Researcher: How does this 68-residue minibinder sit on its target, the P pilus assembly chaperone PapD from Deinococcus?

Target: MLHAPFRPGRRAARFLLASTLLMSGLLASPALAATGVSVDVSRVELNVQPGGSVNHAVTVSNPGNRSDSAMKVSAYLRDFVFPTQGAVQFLNAGSTKSSLAKWFQFTPAEFTLGAGQNQQVRYTLQVPAGTPPGLYWGVLFFKSDTAGAAAPAAPQAAQNGVTVQYNIDVGQIIYVQVGTPTLDAALSGIGAEYAGGQLNVSASIKNTGNALLRAAGRAQVIDAAGKIVATLPIEEGVALPGYTRAFSGQAPADLKAGQYQVLLALQYAKGKVFTGQTRLVVK

Starting binder: MIILITISDDGKIVAEFQILEIGPGKIRFIARTPDGRIYTYDIPEEDLDSELIYKLLKKALKKFLKKI

Backbone model:
Amino acid sequence: MLHAPFRPGRRAARFLLASTLLMSGLLASPALAATGVSVDVSRVELNVQPGGSVNHAVTVSNPGNRSDSAMKVSAYLRDFVFPTQGAVQFLNAGSTKSSLAKWFQFTPAEFTLGAGQNQQVRYTLQVPAGTPPGLYWGVLFFKSDTAGAAAPAAPQAAQNGVTVQYNIDVGQIIYVQVGTPTLDAALSGIGAEYAGGQLNVSASIKNTGNALLRAAGRAQVIDAAGKIVATLPIEEGVALPGYTRAFSGQAPADLKAGQYQVLLALQYAKGKVFTGQTRLVVK
Amino acid sequence: MIILITISDDGKIVAEFQILEIGPGKIRFIARTPDGRIYTYDIPEEDLDSELIYKLLKKALKKFLKKI
């Protein structure tokens, strides 16, 4: 989101010296890990009872098209929160109420990967007895140091004699459900718009349970005669406990001027569906 | 997927970018300014390649420069 301009003249020299970044050589389609490491599974969902434990592993790989150097890899845990729509805020491990950090041990924490090699990083979660039921989460990041592979596509500011450093950290997100999951949700708003031959439908859902809320469904547009004139999917989404997330869908449609009813159904658990309706006026 | 890209100048982070999977086949590119503003751009996963990443990073850095 763009806001009023920051007052000029205070920090321009720093940004002018360091602010242009070229990343074309660092990310390959679709792997996004052209010069970094990759992980075998980017997200895991584990279940543990209070007082129990679980072991898991992540395989970290050097994809290996460089002939001359090994990658030095460091592993570390972060907490994260979702404070605003559109971004995740990473925090020090152990700093949130949802943190895994006190229960989490992993090995190795540092290792070297030659081209084409991989390393299994094993981790254990030991959940204390008496831990409240609920979802706990974090991300295990793998930072790579490719010796001598400074930003080969230097930013425009770096081409003015200033070299910036790039760090690319690839993570495995770890969700841990402790105890019995409770799935519950509150629908807080439904919107529908039609413009330029495009139908847009959205719903906002707050996760009021203690587990991941995964929801998907569809919307139907009904004309004044009661005929269904369009159907569109609402894309699957996931909401963390205590958070509200927008679930949306779009589709082309040929709607004449008039009034329509939009019916929405989102399934968020086996046998649990939110339904709602809103009016759509096409001019 | 979750990828964190940090850019440092003299040991200080001057930019942070995130690439996140926000749904099946849907990727969000996120740029966070030093003053905490957030810039996002959503794309299908099949459209994500190094050229698009470069264009997004360049576009985001231009906005940072105009705000100082």

Modeller: Its first strand pairs with a target strand, binder I2, L4, T6 and S8 making backbone hydrogen bonds to target G171, D169, N167 and Q165. Binder I2 and L4 rest against target F90 and F141, while the second and third strands cover target A87 and V88. All structures and changes in binding here are computed predictions, unconfirmed by measurement.

Researcher: With that design as the reference, what do the binder mutations F17->Y and R32->K do?

Modeller: The modelled interface holds level. Position 17 has no stable target contact either way, and lysine gives up only arginine's glancing touch on target A87 and V88.

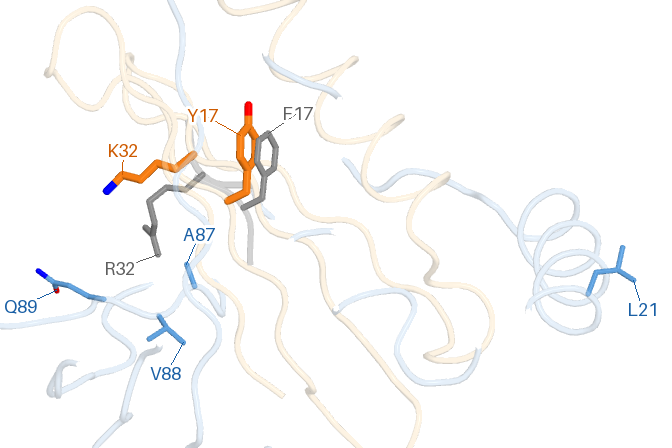
F17->Y and R32->K, with old side chains gray, new ones orange, and target L21, A87, V88 and Q89 blue. Here and below, any dashes link polar atoms that lie close in one sampled model; the text follows the consensus of the predictions, so the two can differ.

Researcher: And Q18->T?

Modeller: The modelled interface improves greatly, making this the reference. Glutamine hydrogen-bonds to the target's V88 backbone and touches F90; threonine lies against both. The shorter side chain may let the sheet settle better: binder L20 now reaches target F82, and binder R28 and R32 bond to the backbone of target G86 and A87.

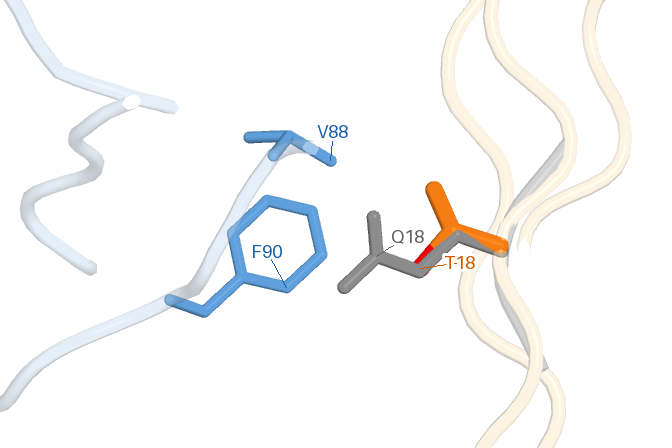
Q18->T beside target V88 and F90, with the old binder overlaid on the new pose.

Researcher: What about R28->I with E46->H?

Modeller: The modelled interface deteriorates sharply. Isoleucine cannot make arginine's hydrogen bond to target G86, and binder L4 leaves target F90 as the pose shifts. Position 46 stays off the target, so R28->I is the likelier cause, though it is not isolated.

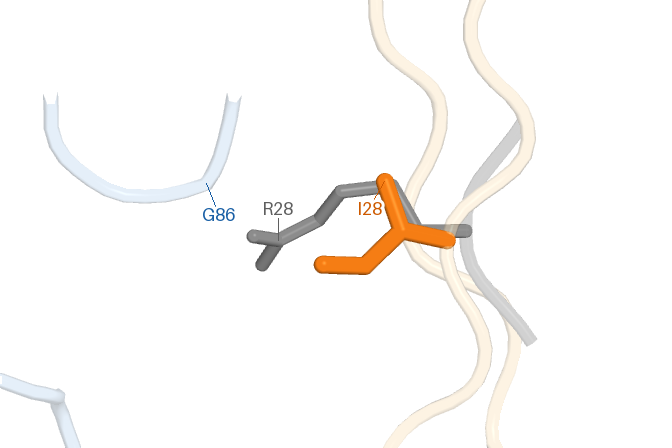
R28->I beside target G86.

Researcher: How do E21->Q and Y54->E fare?

Modeller: They leave the modelled interface much as it is. Neither position holds the target steadily, before or after.

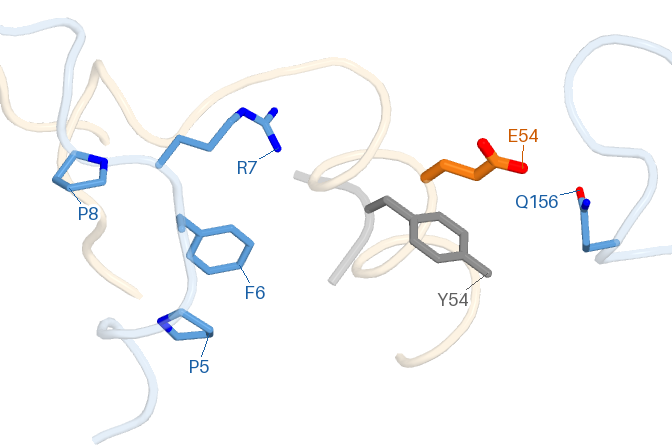
Y54->E with target P5, F6, R7, P8 and Q156.

Researcher: And the round with L4->Y and L48->E?

Modeller: Here the modelled interface deteriorates badly. Tyrosine keeps leucine's contacts with target F90, F141 and D169, and position 48 makes none, but binder R32 loses its bonds to target A87 and V88. Perhaps the bulky ring displaces the sheet, or losing L48 unsettles the binder.

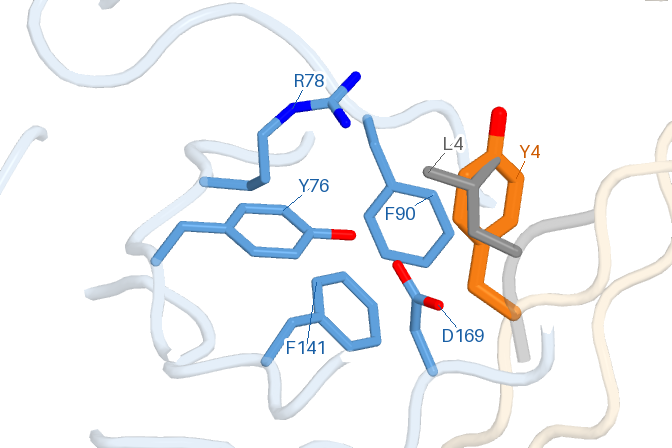
L4->Y among target Y76, R78, F90, F141 and D169.

Researcher: What follows from I30->M and I38->Q?

Modeller: The modelled interface deteriorates. Methionine keeps target A87 and adds V88, but polar glutamine drops position 38's contact with A87. Binder L20 also leaves target F82, and binder R32 loses its A87 bond, which together may outweigh the gain.

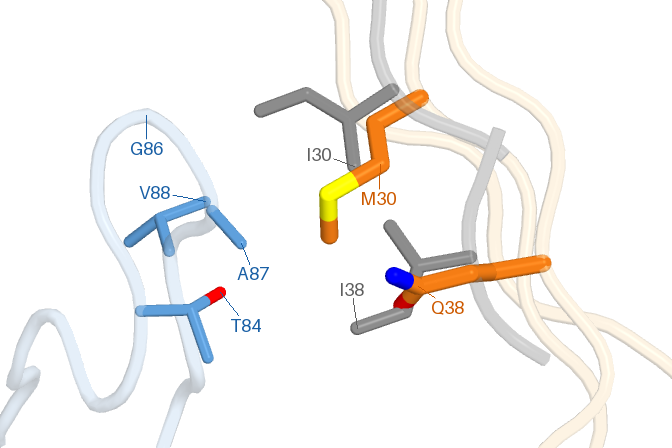
I30->M and I38->Q near target T84, G86, A87 and V88.

Researcher: And I22->Q with Y54->I?

Modeller: The modelled interface is essentially unchanged. Position 22 trades a backbone hydrogen bond to target R245 for faint contacts, while binder I54 picks up target L27. Gains and losses may cancel.

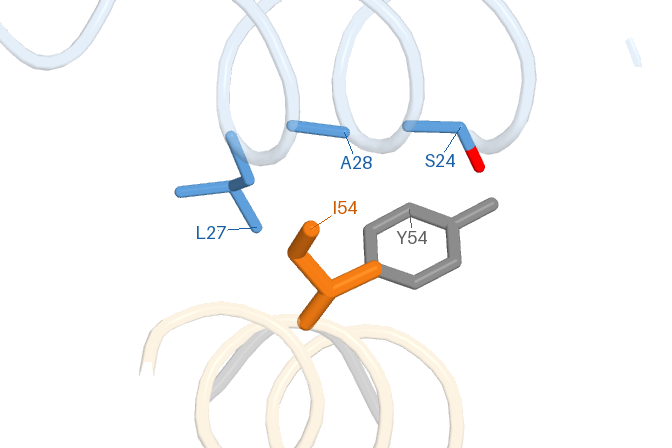
Y54->I near target S24, L27 and A28, with the old binder overlaid on the new pose.

Researcher: What do S8->I and T18->V bring?

Modeller: The modelled interface deteriorates with this pair. Isoleucine keeps the backbone pairing with target Q165 and adds packing, while valine, lacking threonine's hydroxyl, still meets target V88 and F90. These local contacts don't explain the result, though the binder loses contacts elsewhere with target F82, A87 and E236.

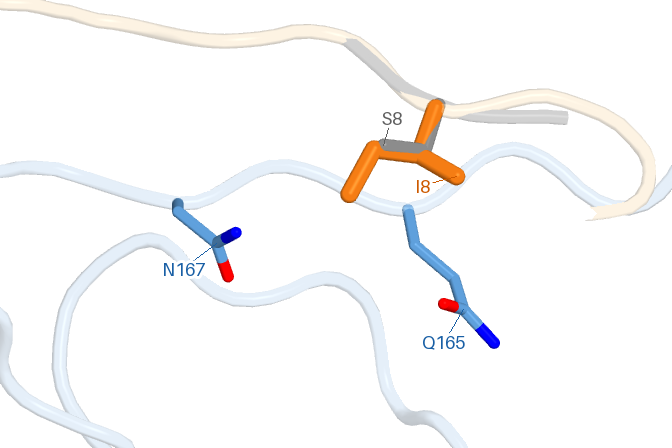
S8->I beside target Q165 and N167.

Researcher: What about D9->I?

Modeller: It makes little difference to the modelled interface. Like aspartate, isoleucine only grazes target V162, T163 and V164. Binder D10 gains hydrogen bonds to T163, without evident benefit.

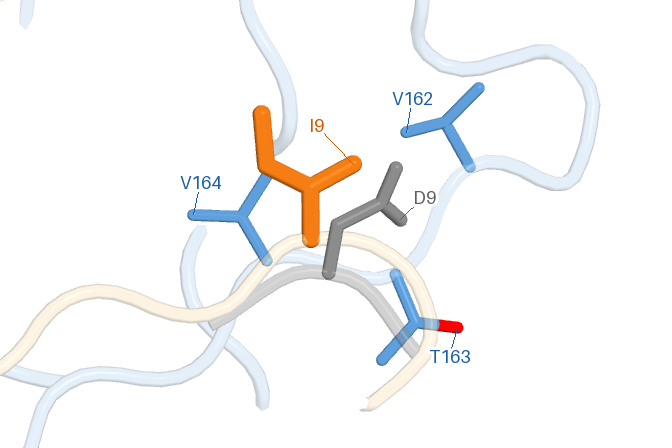
D9->I beside target V162, T163 and V164.

Researcher: And L4->M with Y54->E?

Modeller: The modelled interface stays comparable. Flexible, nonpolar methionine preserves leucine's packing against target F90 and F141 and adds some against D169. Position 54 remains unengaged.

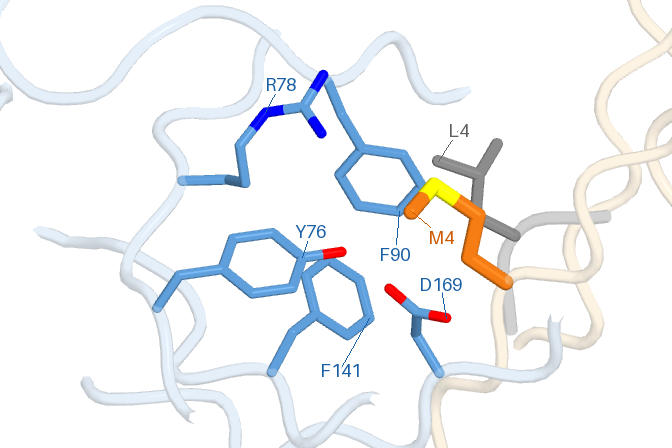
L4->M among target Y76, R78, F90, F141 and D169.

Researcher: How does E21->P fare?

Modeller: The modelled interface deteriorates. Neither residue has a lasting target contact, but proline lacks a backbone NH and may distort the binder's second strand. That would fit binder R28 and R32 loosening from target G86 and A87.

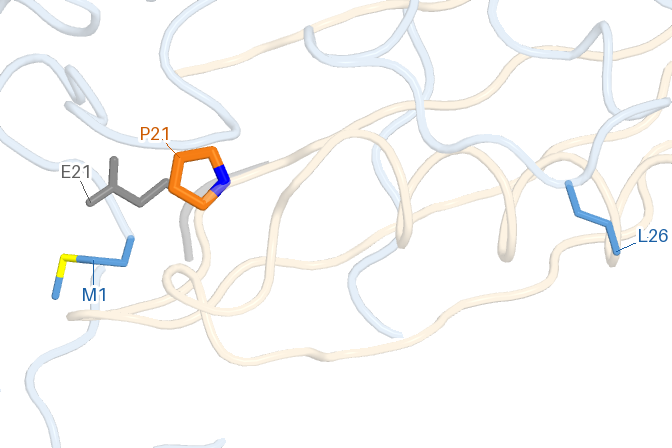
E21->P with target M1 and L26.

Researcher: And Y54->K?

Modeller: No real change shows in the modelled interface. Neither tyrosine nor lysine settles against the target, and the reference still carries only Q18->T.

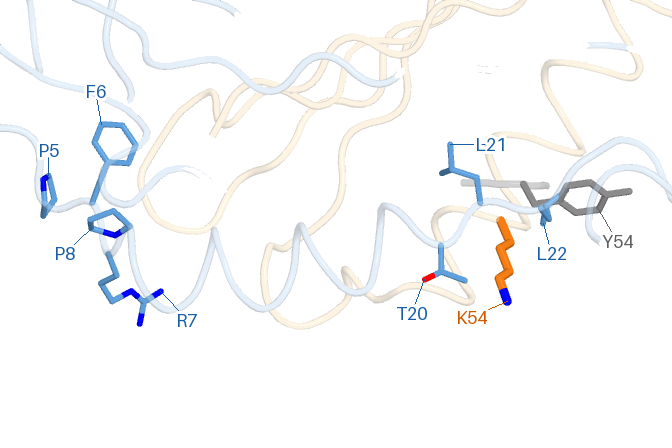
Y54->K with target P5 to P8 and T20 to L22.

Researcher: What happens with I7->A and D9->L?

Modeller: The modelled interface improves, and both mutations join the reference. Alanine keeps target Y166 but releases V164, while leucine turns aspartate's faint touch into nonpolar packing against target V162. Binder L61 also reaches target Y166, possibly using room that alanine frees. Neither mutation can be credited alone.

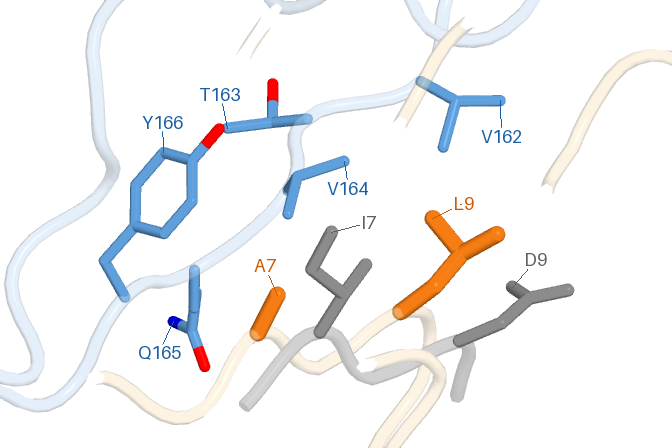
I7->A and D9->L along target V162 to Y166.

Researcher: And I2->Y?

Modeller: The modelled interface deteriorates steeply. Isoleucine fits among target F90, V139, F141, G171 and I173. Tyrosine keeps the backbone pairing and adds target F80 and V88, but stops packing against G171, and binder M1 loses its bond to target S42. The ring is probably too large for this hydrophobic pocket.

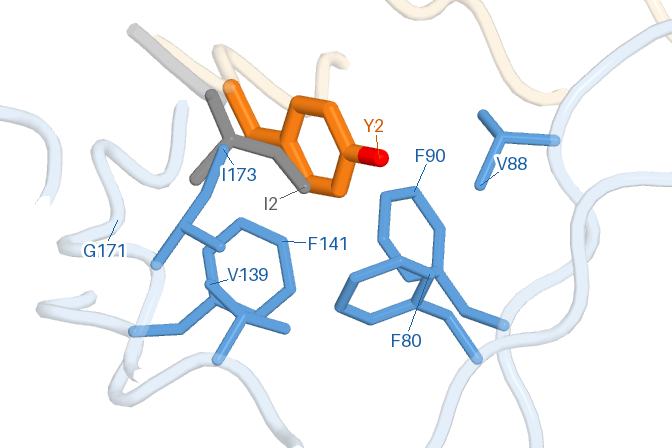
I2->Y among target F80, V88, F90, V139, F141, G171 and I173.

Researcher: What does L4->M do alone?

Modeller: The modelled interface holds steady. Methionine again covers target F90 and F141 as leucine does, and its extra packing against D169 brings no predicted advantage.

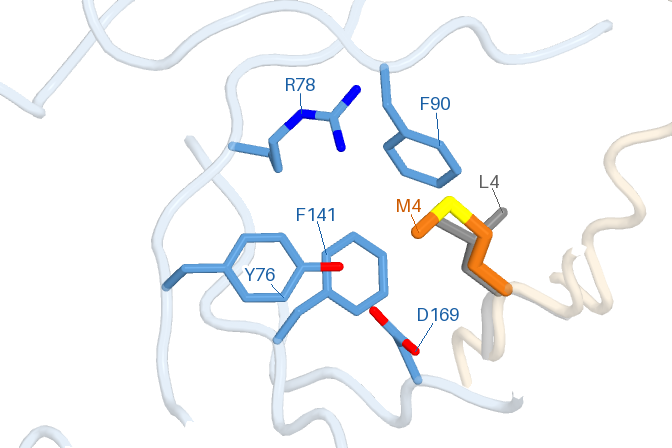
L4->M beside target Y76, R78, F90, F141 and D169.

Researcher: How about Y54->W?

Modeller: The modelled interface comes out about the same. In this reference tyrosine touches target P152; tryptophan instead spreads across target A151, A153, A154, P155, Y166 and I168. The contacts don't explain why that broader footprint gains nothing.

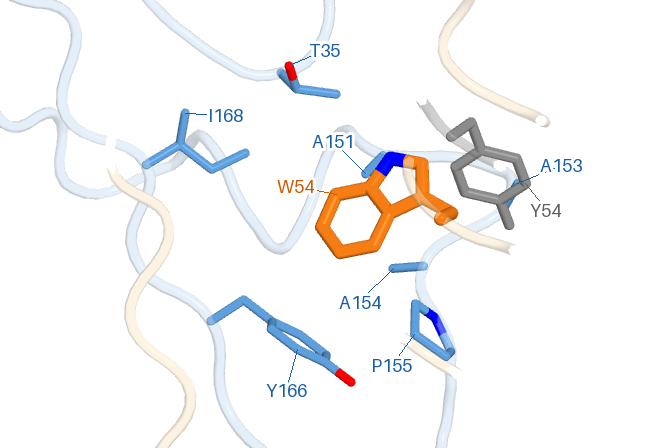
Y54->W with target T35, A151, A153, A154, P155, Y166 and I168.

Researcher: And R32->M with D47->Y?

Modeller: In this round the modelled interface deteriorates. Methionine still lies against target Q89 but cannot donate arginine's hydrogen bonds to the A87 and V88 backbone. That loss is the likelier cause, since position 47 stays off the target.

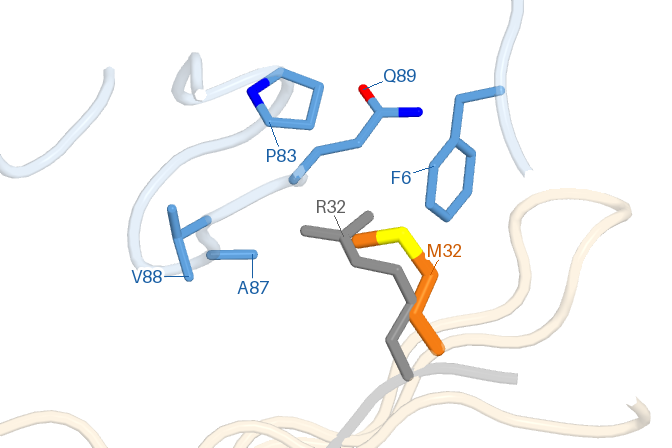
R32->M near target F6, P83, A87, V88 and Q89.

Researcher: Which design is best overall?

Modeller: The one carrying Q18->T, I7->A and D9->L. Its modelled interface improves greatly on the start and is predicted with confidence.

Final binder: MIILITASLDGKIVAEFTILEIGPGKIRFIARTPDGRIYTYDIPEEDLDSELIYKLLKKALKKFLKKI

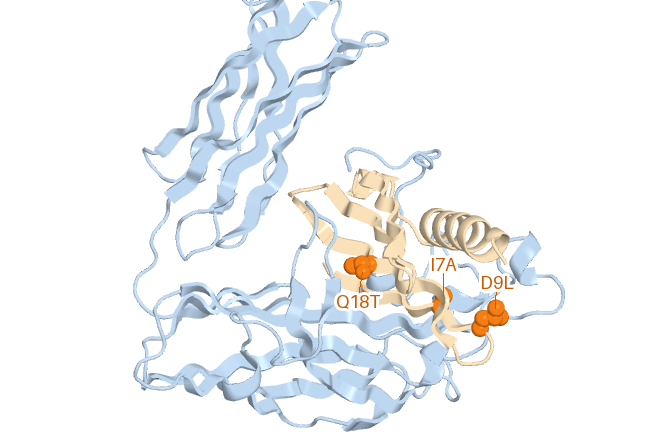
The final complex, with the target pale blue, the binder pale orange and side chains that differ from the start as orange spheres.

Researcher: So what does this target want from a binder?

Modeller: The predictions favor a strand paired with target Q165 to G171 through binder positions 2, 4, 6 and 8. Against target F90 and F141 they prefer moderately sized nonpolar side chains: isoleucine at 2, and leucine or methionine at 4. They also favor threonine at 18 against target V88 and F90, and alanine at 7 together with leucine at 9 near target Y166 and V162. Arginines at 28 and 32 appear to suit the target's G86 to V88 loop, although lysine at 32 is tolerated in the starting design.

They disfavor tyrosine at 2 and proline at 21. Paired mutations also cast doubt on tyrosine at 4, nonpolar replacements for those arginines, S8->I with T18->V, and I30->M with I38->Q. Binder position 54 accepts very different side chains without benefit, so extra contact alone is no guide to stronger predicted binding.